Changing a nanobody against a DinB family protein

The target is a DinB family protein from Gammaproteobacteria.

Target sequence: MTDAVEAVIRGNLEAIDQCSAVLRCVSAEQYCAVSSPIISSSMGAHFRHILDIYRSIMLAFSLDLDESVLIDYDKRRRGAACETEQAVAKSEFVALRCWIQSVSDNLLTKTVRVKTEVTLEETEHVRLDSNLLRELTFASSHAVHHLAIISILARLQNICVDTNLGVAPATASYLRSADAS

Starting nanobody, numbered sequentially along its chain: EVQLQASGGGLVQAGGSLRLSCAASGRTSLINAMAWFRQAPGKEREFVTAIILDVGYTSYTDSVKGRFTISRDNAKNTVYLEMNSLKPEDTAVYYCATGLFFADDPEDSEKGVQYWGQGTQVTVSS

Predicted complex (target, then binder):
Amino acid sequence: MTDAVEAVIRGNLEAIDQCSAVLRCVSAEQYCAVSSPIISSSMGAHFRHILDIYRSIMLAFSLDLDESVLIDYDKRRRGAACETEQAVAKSEFVALRCWIQSVSDNLLTKTVRVKTEVTLEETEHVRLDSNLLRELTFASSHAVHHLAIISILARLQNICVDTNLGVAPATASYLRSADAS
Amino acid sequence: EVQLQASGGGLVQAGGSLRLSCAASGRTSLINAMAWFRQAPGKEREFVTAIILDVGYTSYTDSVKGRFTISRDNAKNTVYLEMNSLKPEDTAVYYCATGLFFADDPEDSEKGVQYWGQGTQVTVSS
């Protein structure tokens, strides 16, 4: 309903569509390839990270919402097929796109709690107050971060990708205004 | 909302075969994967097999690999579980499930489930 809600949904759909576009132009071998020593993880690992953040949000809104809503970003799918099977990742992004389009306005402003690790040298978790709209803004920013790494992996493998792959929204706006002048 | 209707359970002798089916209805556009879980008496529910519907990717728990086959009929929104060479330890209530993201790790397998069907009993006599 609000312009902010519509914009956040659009930003998430844009990030998801960038993921799907890359998945359409890489081979299964390229998906799993590692470009050591520059980057020690595959494209598949980065796509799984994107999917895991969105999955954590989606699971918090399961049918059993009588409990307080907690988004646990530290839950990870170790060994998930989406990391190694490109076709599985494609399918998960299609389902995610459908879910993002189906989320109602009243759910988007619902308060939630977020559990996340915040330090590097020790394990320290925090619980923070938030809402779904703010967490979807985080999710798309997180996706852009991984898409920037994925764009590097693609270029290292001589895969032609869109010049806007993994470019932050504010950077894209700057580049458009610079081109117009 | 998605409803799941499981059928095909029953009593069978060891070495025998059964075929389970699970039909999905309702908002089936929200379904990405369908799976079978089972719960033996006194045990926790465990993952058996899953299929990613649009691409046909399948996964199986080790104890059923080579004996069980999951398949799909997307026109009918139905999956099948062909169970061959049945053993007494396969005795359980079998549950059809659907969700967006499944893992075949026993500790995480149920977290991706959005909708459960009612269970169907499979009993394998010695």
């Amino acid at each position: 309903m609000t312009d902010a809600v519509e914009a956040v949904i659009r930003g998430n759909l844009e990030a998801i569509d960038q993921c799907s576009a890359v998945l359409r132009c890489v081979s299964a071998e390229q998906y799993c390839a590692v470009s050591s020593p520059i980057i020690s993880s595959s494209m598949g690992a980065h796509f799984r990270h994107i999917l895991d953040i969105y999955r954590s949000i989606m699971l918090a809104f399961s049918l059993d919402l009588d409990e307080s809503v907690l988004i646990d970003y530290d839950k990870r799918r170790r060994g998930a097929a989406c990391e190694t099977e490109q076709a599985v990742a494609k399918s998960e992004f299609v389902a995610l796109r459908c879910w993002i389009q189906s989320v109602s306005d009243n759910l988007l402003t619902k308060t939630v709690r977020v559990k996340t690790e915040v330090t590097l040298e020790e394990t320290e978790h925090v619980r923070l107050d938030s809402n779904l709209l703010r967490e979807l803004t985080f999710a798309s920013s997180h996706a852009v971060h991984h898409l920037a790494i994925i764009s590097i992996l693609a270029r290292l493998q001589n895969i032609c990708v869109d010049t806007n792959l993994g470019v932050a929204p504010a950077t894209a706006s700057y580049l458009r205004s610079a081109d117009a002048s | 909302e998605v409803q799941l209707q499981a059928s095909g359970g029953g009593l069978v002798q060891a070495g025998g075969s059964l075929r389970l089916s699970c039909a999905a209805s309702g908002r089936t556009s929200l379904i990405n994967a369908m799976a079978w879980f089972r719960q033996a008496p006194g045990k926790e529910r465990e993952f058996v097999t899953a299929i990613i519907l649009d691409v046909g990717y399948t996964s199986y728990t080790d104890s059923v690999k080579g004996r069980f086959t999951i398949s799909r009929d997307n026109a009918k929104n139905t999956v099948y579980l062909e169970m061959n060479s049945l053993k007494p330890e396969d005795t359980a209530v079998y549950y059809c499930a659907t969700g967006l993201f499944f893992a075949d790790d026993p500790e995480d397998s149920e977290k991706g489930v959005q909708y459960w069907g009612q269970g169907t009993q499979v009993t394998v006599s010695s």

The structures and binding outcomes here are all predictions, with no experimental measurement behind them.

The first mutant changes L to I at position 30, in the binder's CDR1, and the predicted effect on binding is neutral. Neither isomer makes lasting contact with the target, so the starting design remains the baseline.

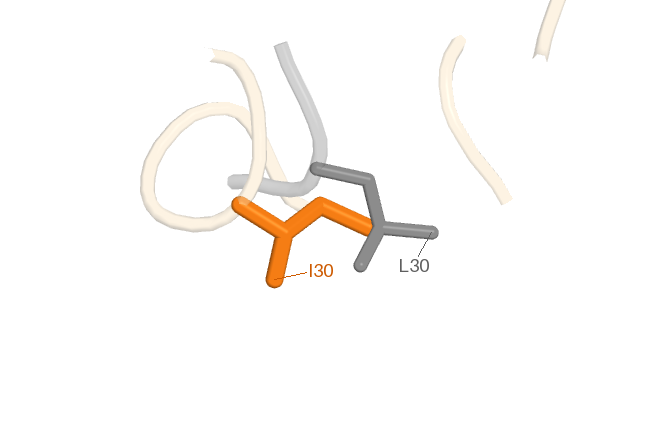
L to I at position 30, with the old side chain gray and the new orange; target residues, blue in close-ups, are too distant to appear. These views use one predicted model apiece and draw its polar contacts as dashes; the text goes by what most predictions agree on, which may be fewer bonds.

The binder is next altered by I to L at position 52 and Y to F at 57 in CDR2, with F to G at 101 and G to R at 112 in CDR3. Its predicted grip loosens, and the changes are dropped. In the baseline, I52 grazes target V88 and S91, and G112 grazes target R55 and L59. Y57 lies against target A81, E85 and V88, and F101 against target R55, M58 and E92. The mutant cannot be placed reliably. Losing the F101 ring is a plausible cause, but no change is isolated.

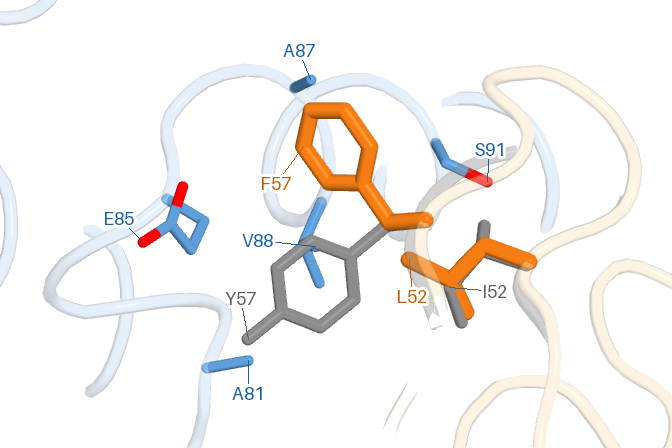
Y to F at position 57 and I to L at 52, overlaid on the baseline pose near target A81, E85, V88 and S91.

Changing D to R at position 54, in CDR2, is expected to compromise binding. D54 hydrogen-bonds to target S91, whereas the mutant has no dependable bound position. A long, positive side chain probably substitutes poorly for a short carboxylate beside this hydroxyl. D54 stays.

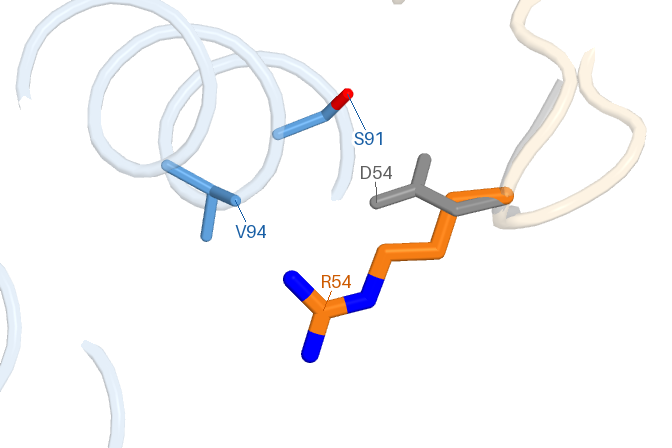
D to R at position 54, overlaid on the baseline pose beside target S91 and V94.

The mutant with D to F at position 104, in CDR3, is predicted to perform better than the baseline. D104 only brushes target G79, and F104 finds no consistent partner, so direct contacts do not explain the gain. F104 enters the baseline.

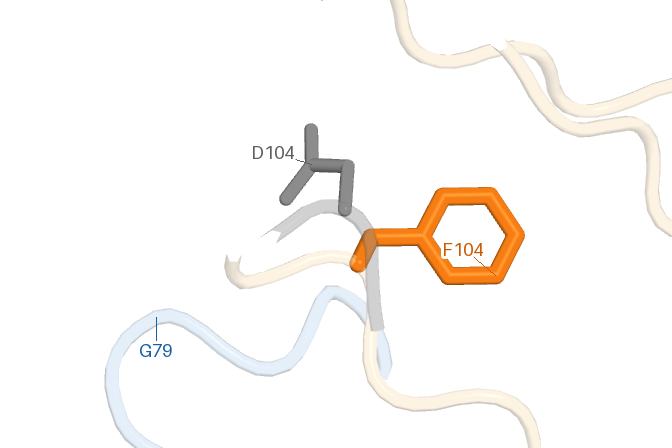
D to F at position 104, near target G79.

With Y to N at position 57, the binder is a far weaker predicted hit. The ring that covered target A81, E85 and V88 is gone, and no convincing complex emerges. Asparagine is probably too small and polar for this partly nonpolar patch, and Y57 is retained.

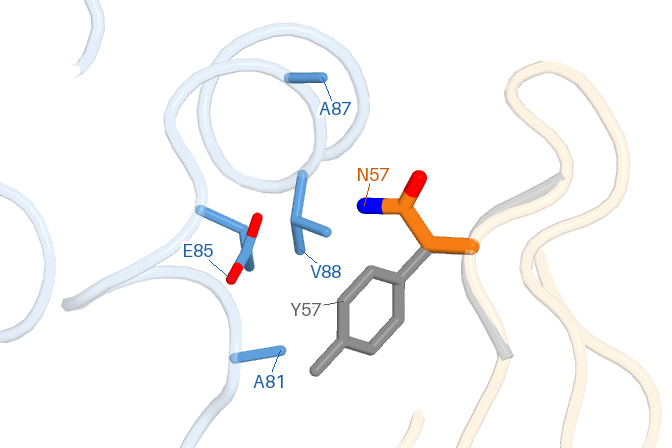
Y to N at position 57, overlaid on the baseline pose beside target A81, E85, A87 and V88.

For D to N at position 105, in CDR3, the computed effect is neutral. A glancing contact with target R78 gives way to one with target R77, and binder N32 loses its hydrogen bond to target S91. Neither that bond nor the charge seems essential here. The baseline stands.

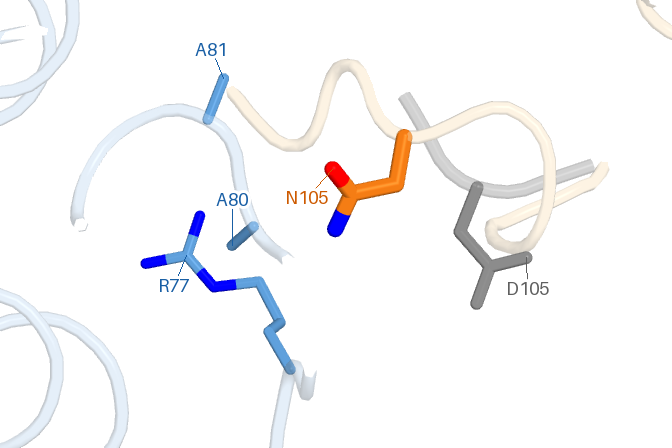
D to N at position 105, with the old binder overlaid on the new pose near target R77, A80 and A81.

The next mutant combines D to Y at position 54 with three CDR3 changes: F to L at 102, D to S at 105 and E to R at 107. Its modelled grip is much looser, and it is set aside. Beforehand, D54 bonds to target S91, D105 brushes target R78, and binder F102 and E107 have no stable partners. Afterward, the binder's placement is uncertain. Replacing D54 may again contribute, though the changes cannot be separated.

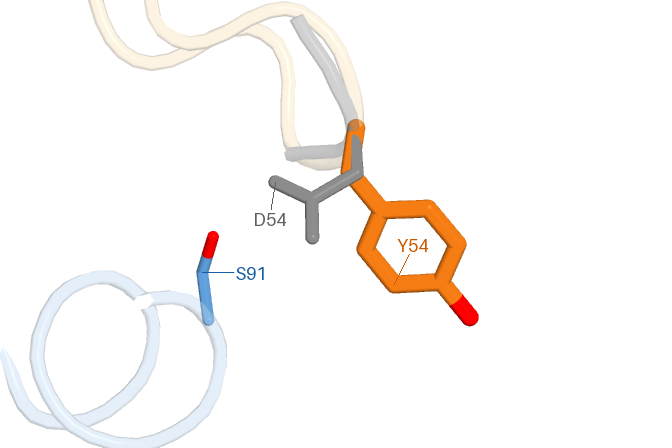
D to Y at position 54, overlaid on the baseline pose beside target S91.

Changing Y to D at position 57 is expected to compromise binding severely. Without the ring against target A81, E85 and V88, there is again no reliable complex. Aspartate might repel target E85, but neutral asparagine also fares badly, so lost packing is the simpler inference. Y57 stays.

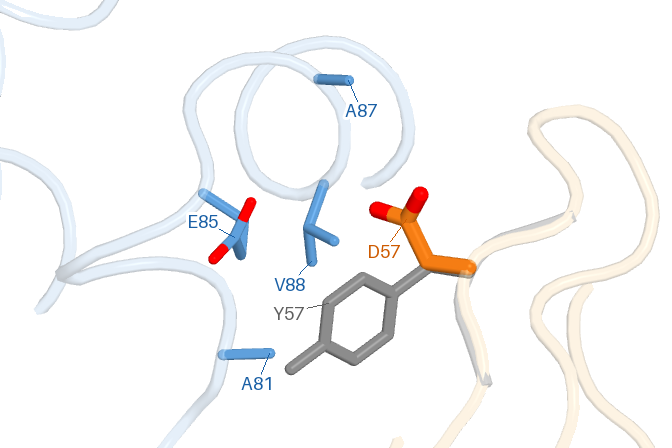
Y to D at position 57, overlaid on the baseline pose beside target A81, E85, A87 and V88.

The mutant with N to Y at position 32, in CDR1, is predicted to perform on par with the baseline. It trades a hydrogen bond to target S91 for packing against target S91, E92 and A95. The binder shifts, D105 gains a salt bridge to target R55, and F101 leaves target L51. Gains and losses may cancel, and the change is not kept.

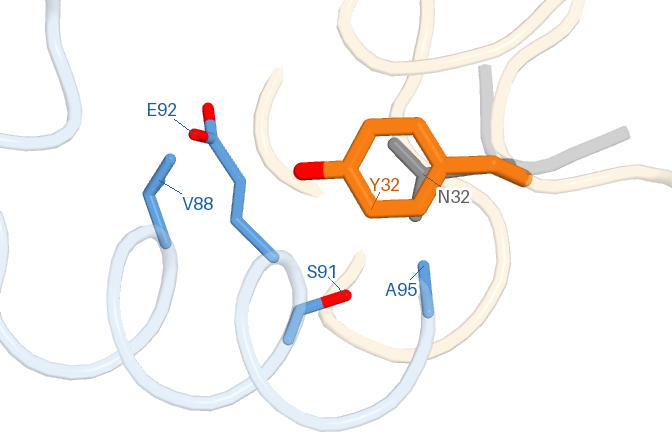
N to Y at position 32, beside target V88, S91, E92 and A95.

With L to I at position 30, F to L at 102, A to G at 103 and G to F at 112, the binder is a far stronger predicted hit. Where G112 hardly reached target R55 and L59, F112 rests against both; a ring suits leucine and the hydrocarbon stem of arginine. Binder positions 30 and 102 still lack steady contacts, and 103 gives up its packing against target R77.

The binder also shifts. L100 gains target C98, while F101 leaves target L51 and R55 and gains target A95 and W99. N32 loses its bond to target S91. Better nonpolar packing probably contributes, although this mutant alone cannot assign credit. All four changes enter the baseline.

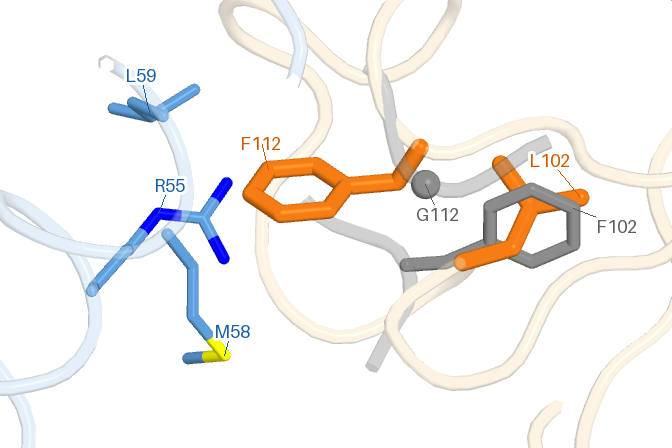
G to F at position 112 and F to L at 102, with the old binder overlaid on the new pose near target R55, M58 and L59.

The next mutant carries Y to I at position 57, L to Y at 100, D to Y at 105 and F to G at 112. The predicted effect is strongly unfavorable. All four baseline residues touch the target: Y57 at its usual patch, L100 at target A95, C98 and W99, D105 at target R77, and F112 at target R55 and L59. The mutant has no trustworthy pose, perhaps because two contacting rings vanish together. The baseline is unchanged.

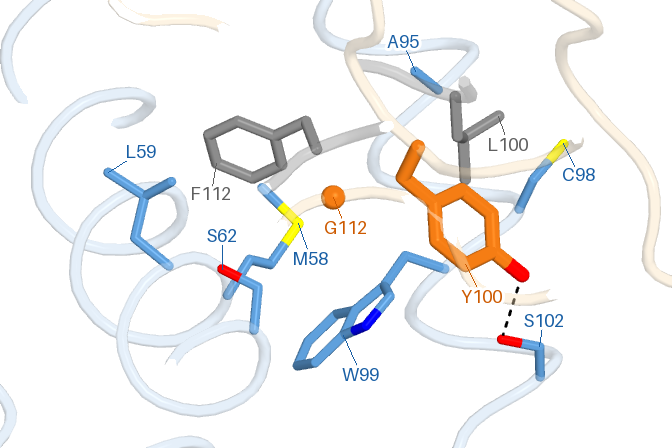
L to Y at position 100 and F to G at 112, near target M58, L59, A95, C98 and W99.

The binder is then altered by N to A at position 32, D to N at 54, F to Y at 101 and F to P at 112. Its predicted grip loosens greatly, and nothing is kept. In the baseline, N32 skims target A95, D54 bonds to target S91, F112 covers target R55 and L59, and F101 nestles among target M58, E92, A95, L96 and W99. A hydroxyl may suit that largely nonpolar site poorly, and proline may distort CDR3, but without a reliable mutant complex both ideas remain guesses.

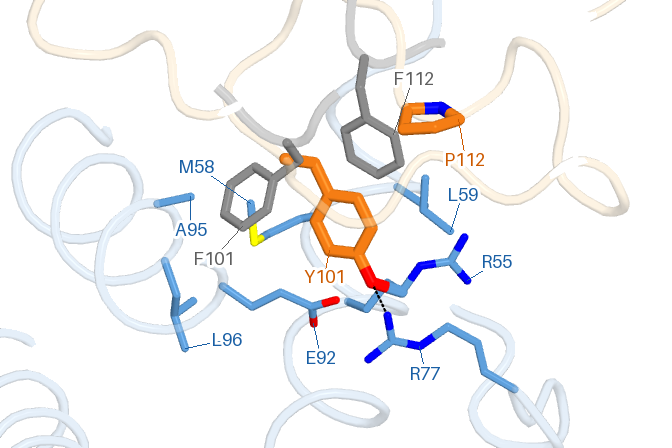
F to Y at position 101 and F to P at 112, near target R55, M58, L59, E92, A95 and L96.

Changing V to P at position 55 in CDR2, along with F to Y at 104, D to N at 105 and K to M at 111 in CDR3, is expected to compromise binding badly. Yet P55 keeps target A87 and adds target V88. By now F104 lies against target V88, S91 and E92, and Y104 preserves this while hydrogen-bonding to that serine's side chain and backbone. N105 still meets target R77, and M111 target L59 and L63. Binder D54 does lose its bond to target S91, but the contacts do not readily explain so large a decline. The baseline stands.

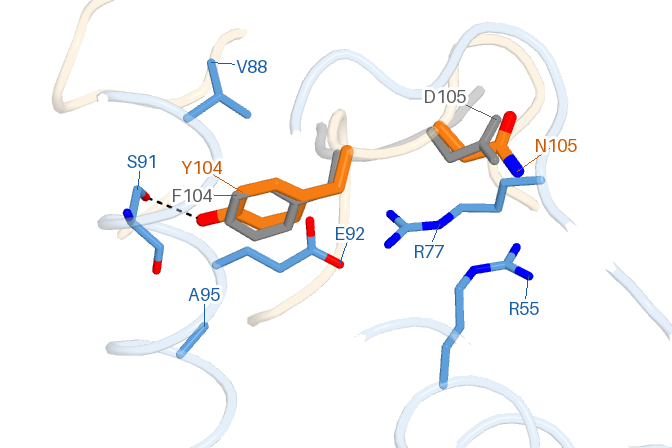
F to Y at position 104 and D to N at 105, near target R77, V88, S91 and E92.

The mutant with S to V at position 29, in CDR1, is predicted to match the baseline. Neither residue holds a target contact, although binder F112 now also reaches target M58. S29 stays.

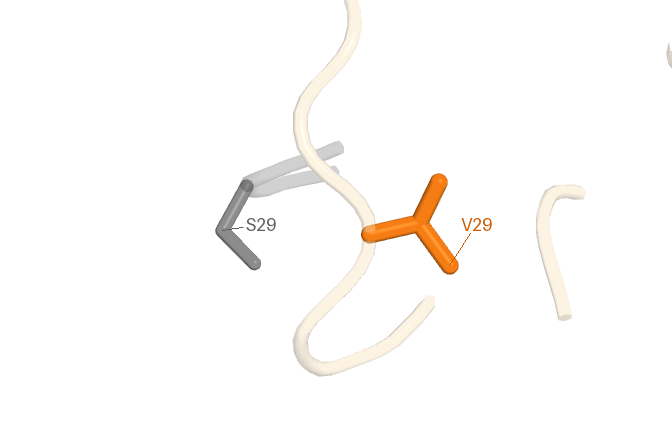
S to V at position 29, with the old binder overlaid on the new pose and no target residue near enough to draw.

With S to V at position 109, in CDR3, the binder is a stronger predicted hit. Neither side chain engages the target steadily, so the effect is presumably indirect, perhaps through loop shape. N32 regains its bond to target S91 and meets target A95, while the L102 backbone hydrogen-bonds to target R55. D54 loses its bond to target S91, and F101 leaves target M58 and E92. V109 joins the baseline.

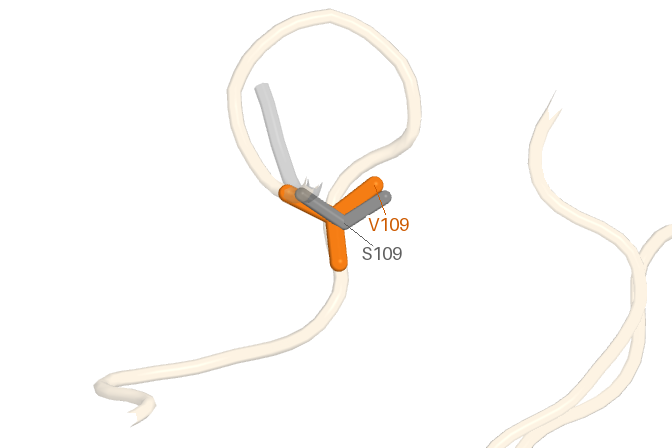
S to V at position 109, with no target residue near enough to draw.

For F to G at position 112 alone, the computed effect is unfavorable. The ring's contacts with target R55, M58 and L59 disappear, and the bond to target S91 passes from binder N32 back to D54. This reversal isolates a benefit of F112, most likely its packing, and F112 is kept.

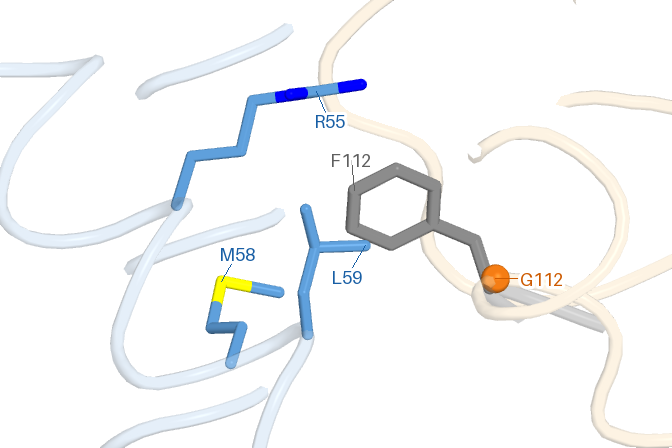
F to G at position 112, beside target R55, M58 and L59.

The binder is altered by L to Y at position 100, in CDR3, and its predicted grip stays about the same. Both residues lie against target A95, C98 and W99, which apparently accept either bulky side chain. N32 gains a hydrogen bond to the backbone of target S91, and binder I52 packs against that serine, without clear benefit. L100 stays.

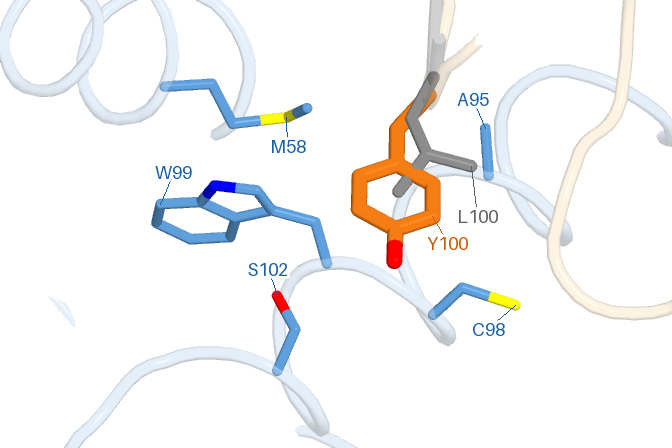
L to Y at position 100, beside target M58, A95, C98 and W99.

The best design overall carries I30, L102, G103, F104, V109 and F112. It has a confidently modelled interface and is predicted to bind far better than the start.

Final sequence: EVQLQASGGGLVQAGGSLRLSCAASGRTSIINAMAWFRQAPGKEREFVTAIILDVGYTSYTDSVKGRFTISRDNAKNTVYLEMNSLKPEDTAVYYCATGLFLGFDPEDVEKFVQYWGQGTQVTVSS

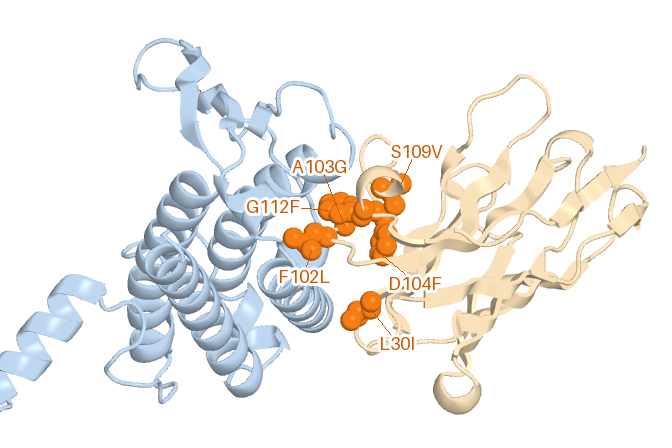
The final complex, with the target pale blue, the binder pale orange and side chains that differ from the start as orange spheres.

The predictions favor a binder that covers nonpolar patches on this target's helices with large side chains: tyrosine at 57 against target A81 and V88, phenylalanine at 112 against target R55, M58 and L59, and leucine or tyrosine at 100 against target A95, C98 and W99. In the final model, I52 and V55 add packing against target V88 and A87, respectively, and L102 against target R55, M58 and E92. F104 and V109 are also favored, though their own contacts do not explain why.

Polar contacts complete the modelled interface. N32 bonds to target S91, and the backbones of binder L102 and G103 bond to target R55 and E92, respectively. The binder's acidic D105 and D108 form salt bridges with target R55. D108 also pairs with target K75, which lies near the like charge of binder K111.

The predictions argue against small polar residues at binder position 57, glycine at 112 and arginine at 54. More tentatively, they discourage replacing F101 or changing several well-packed residues at once.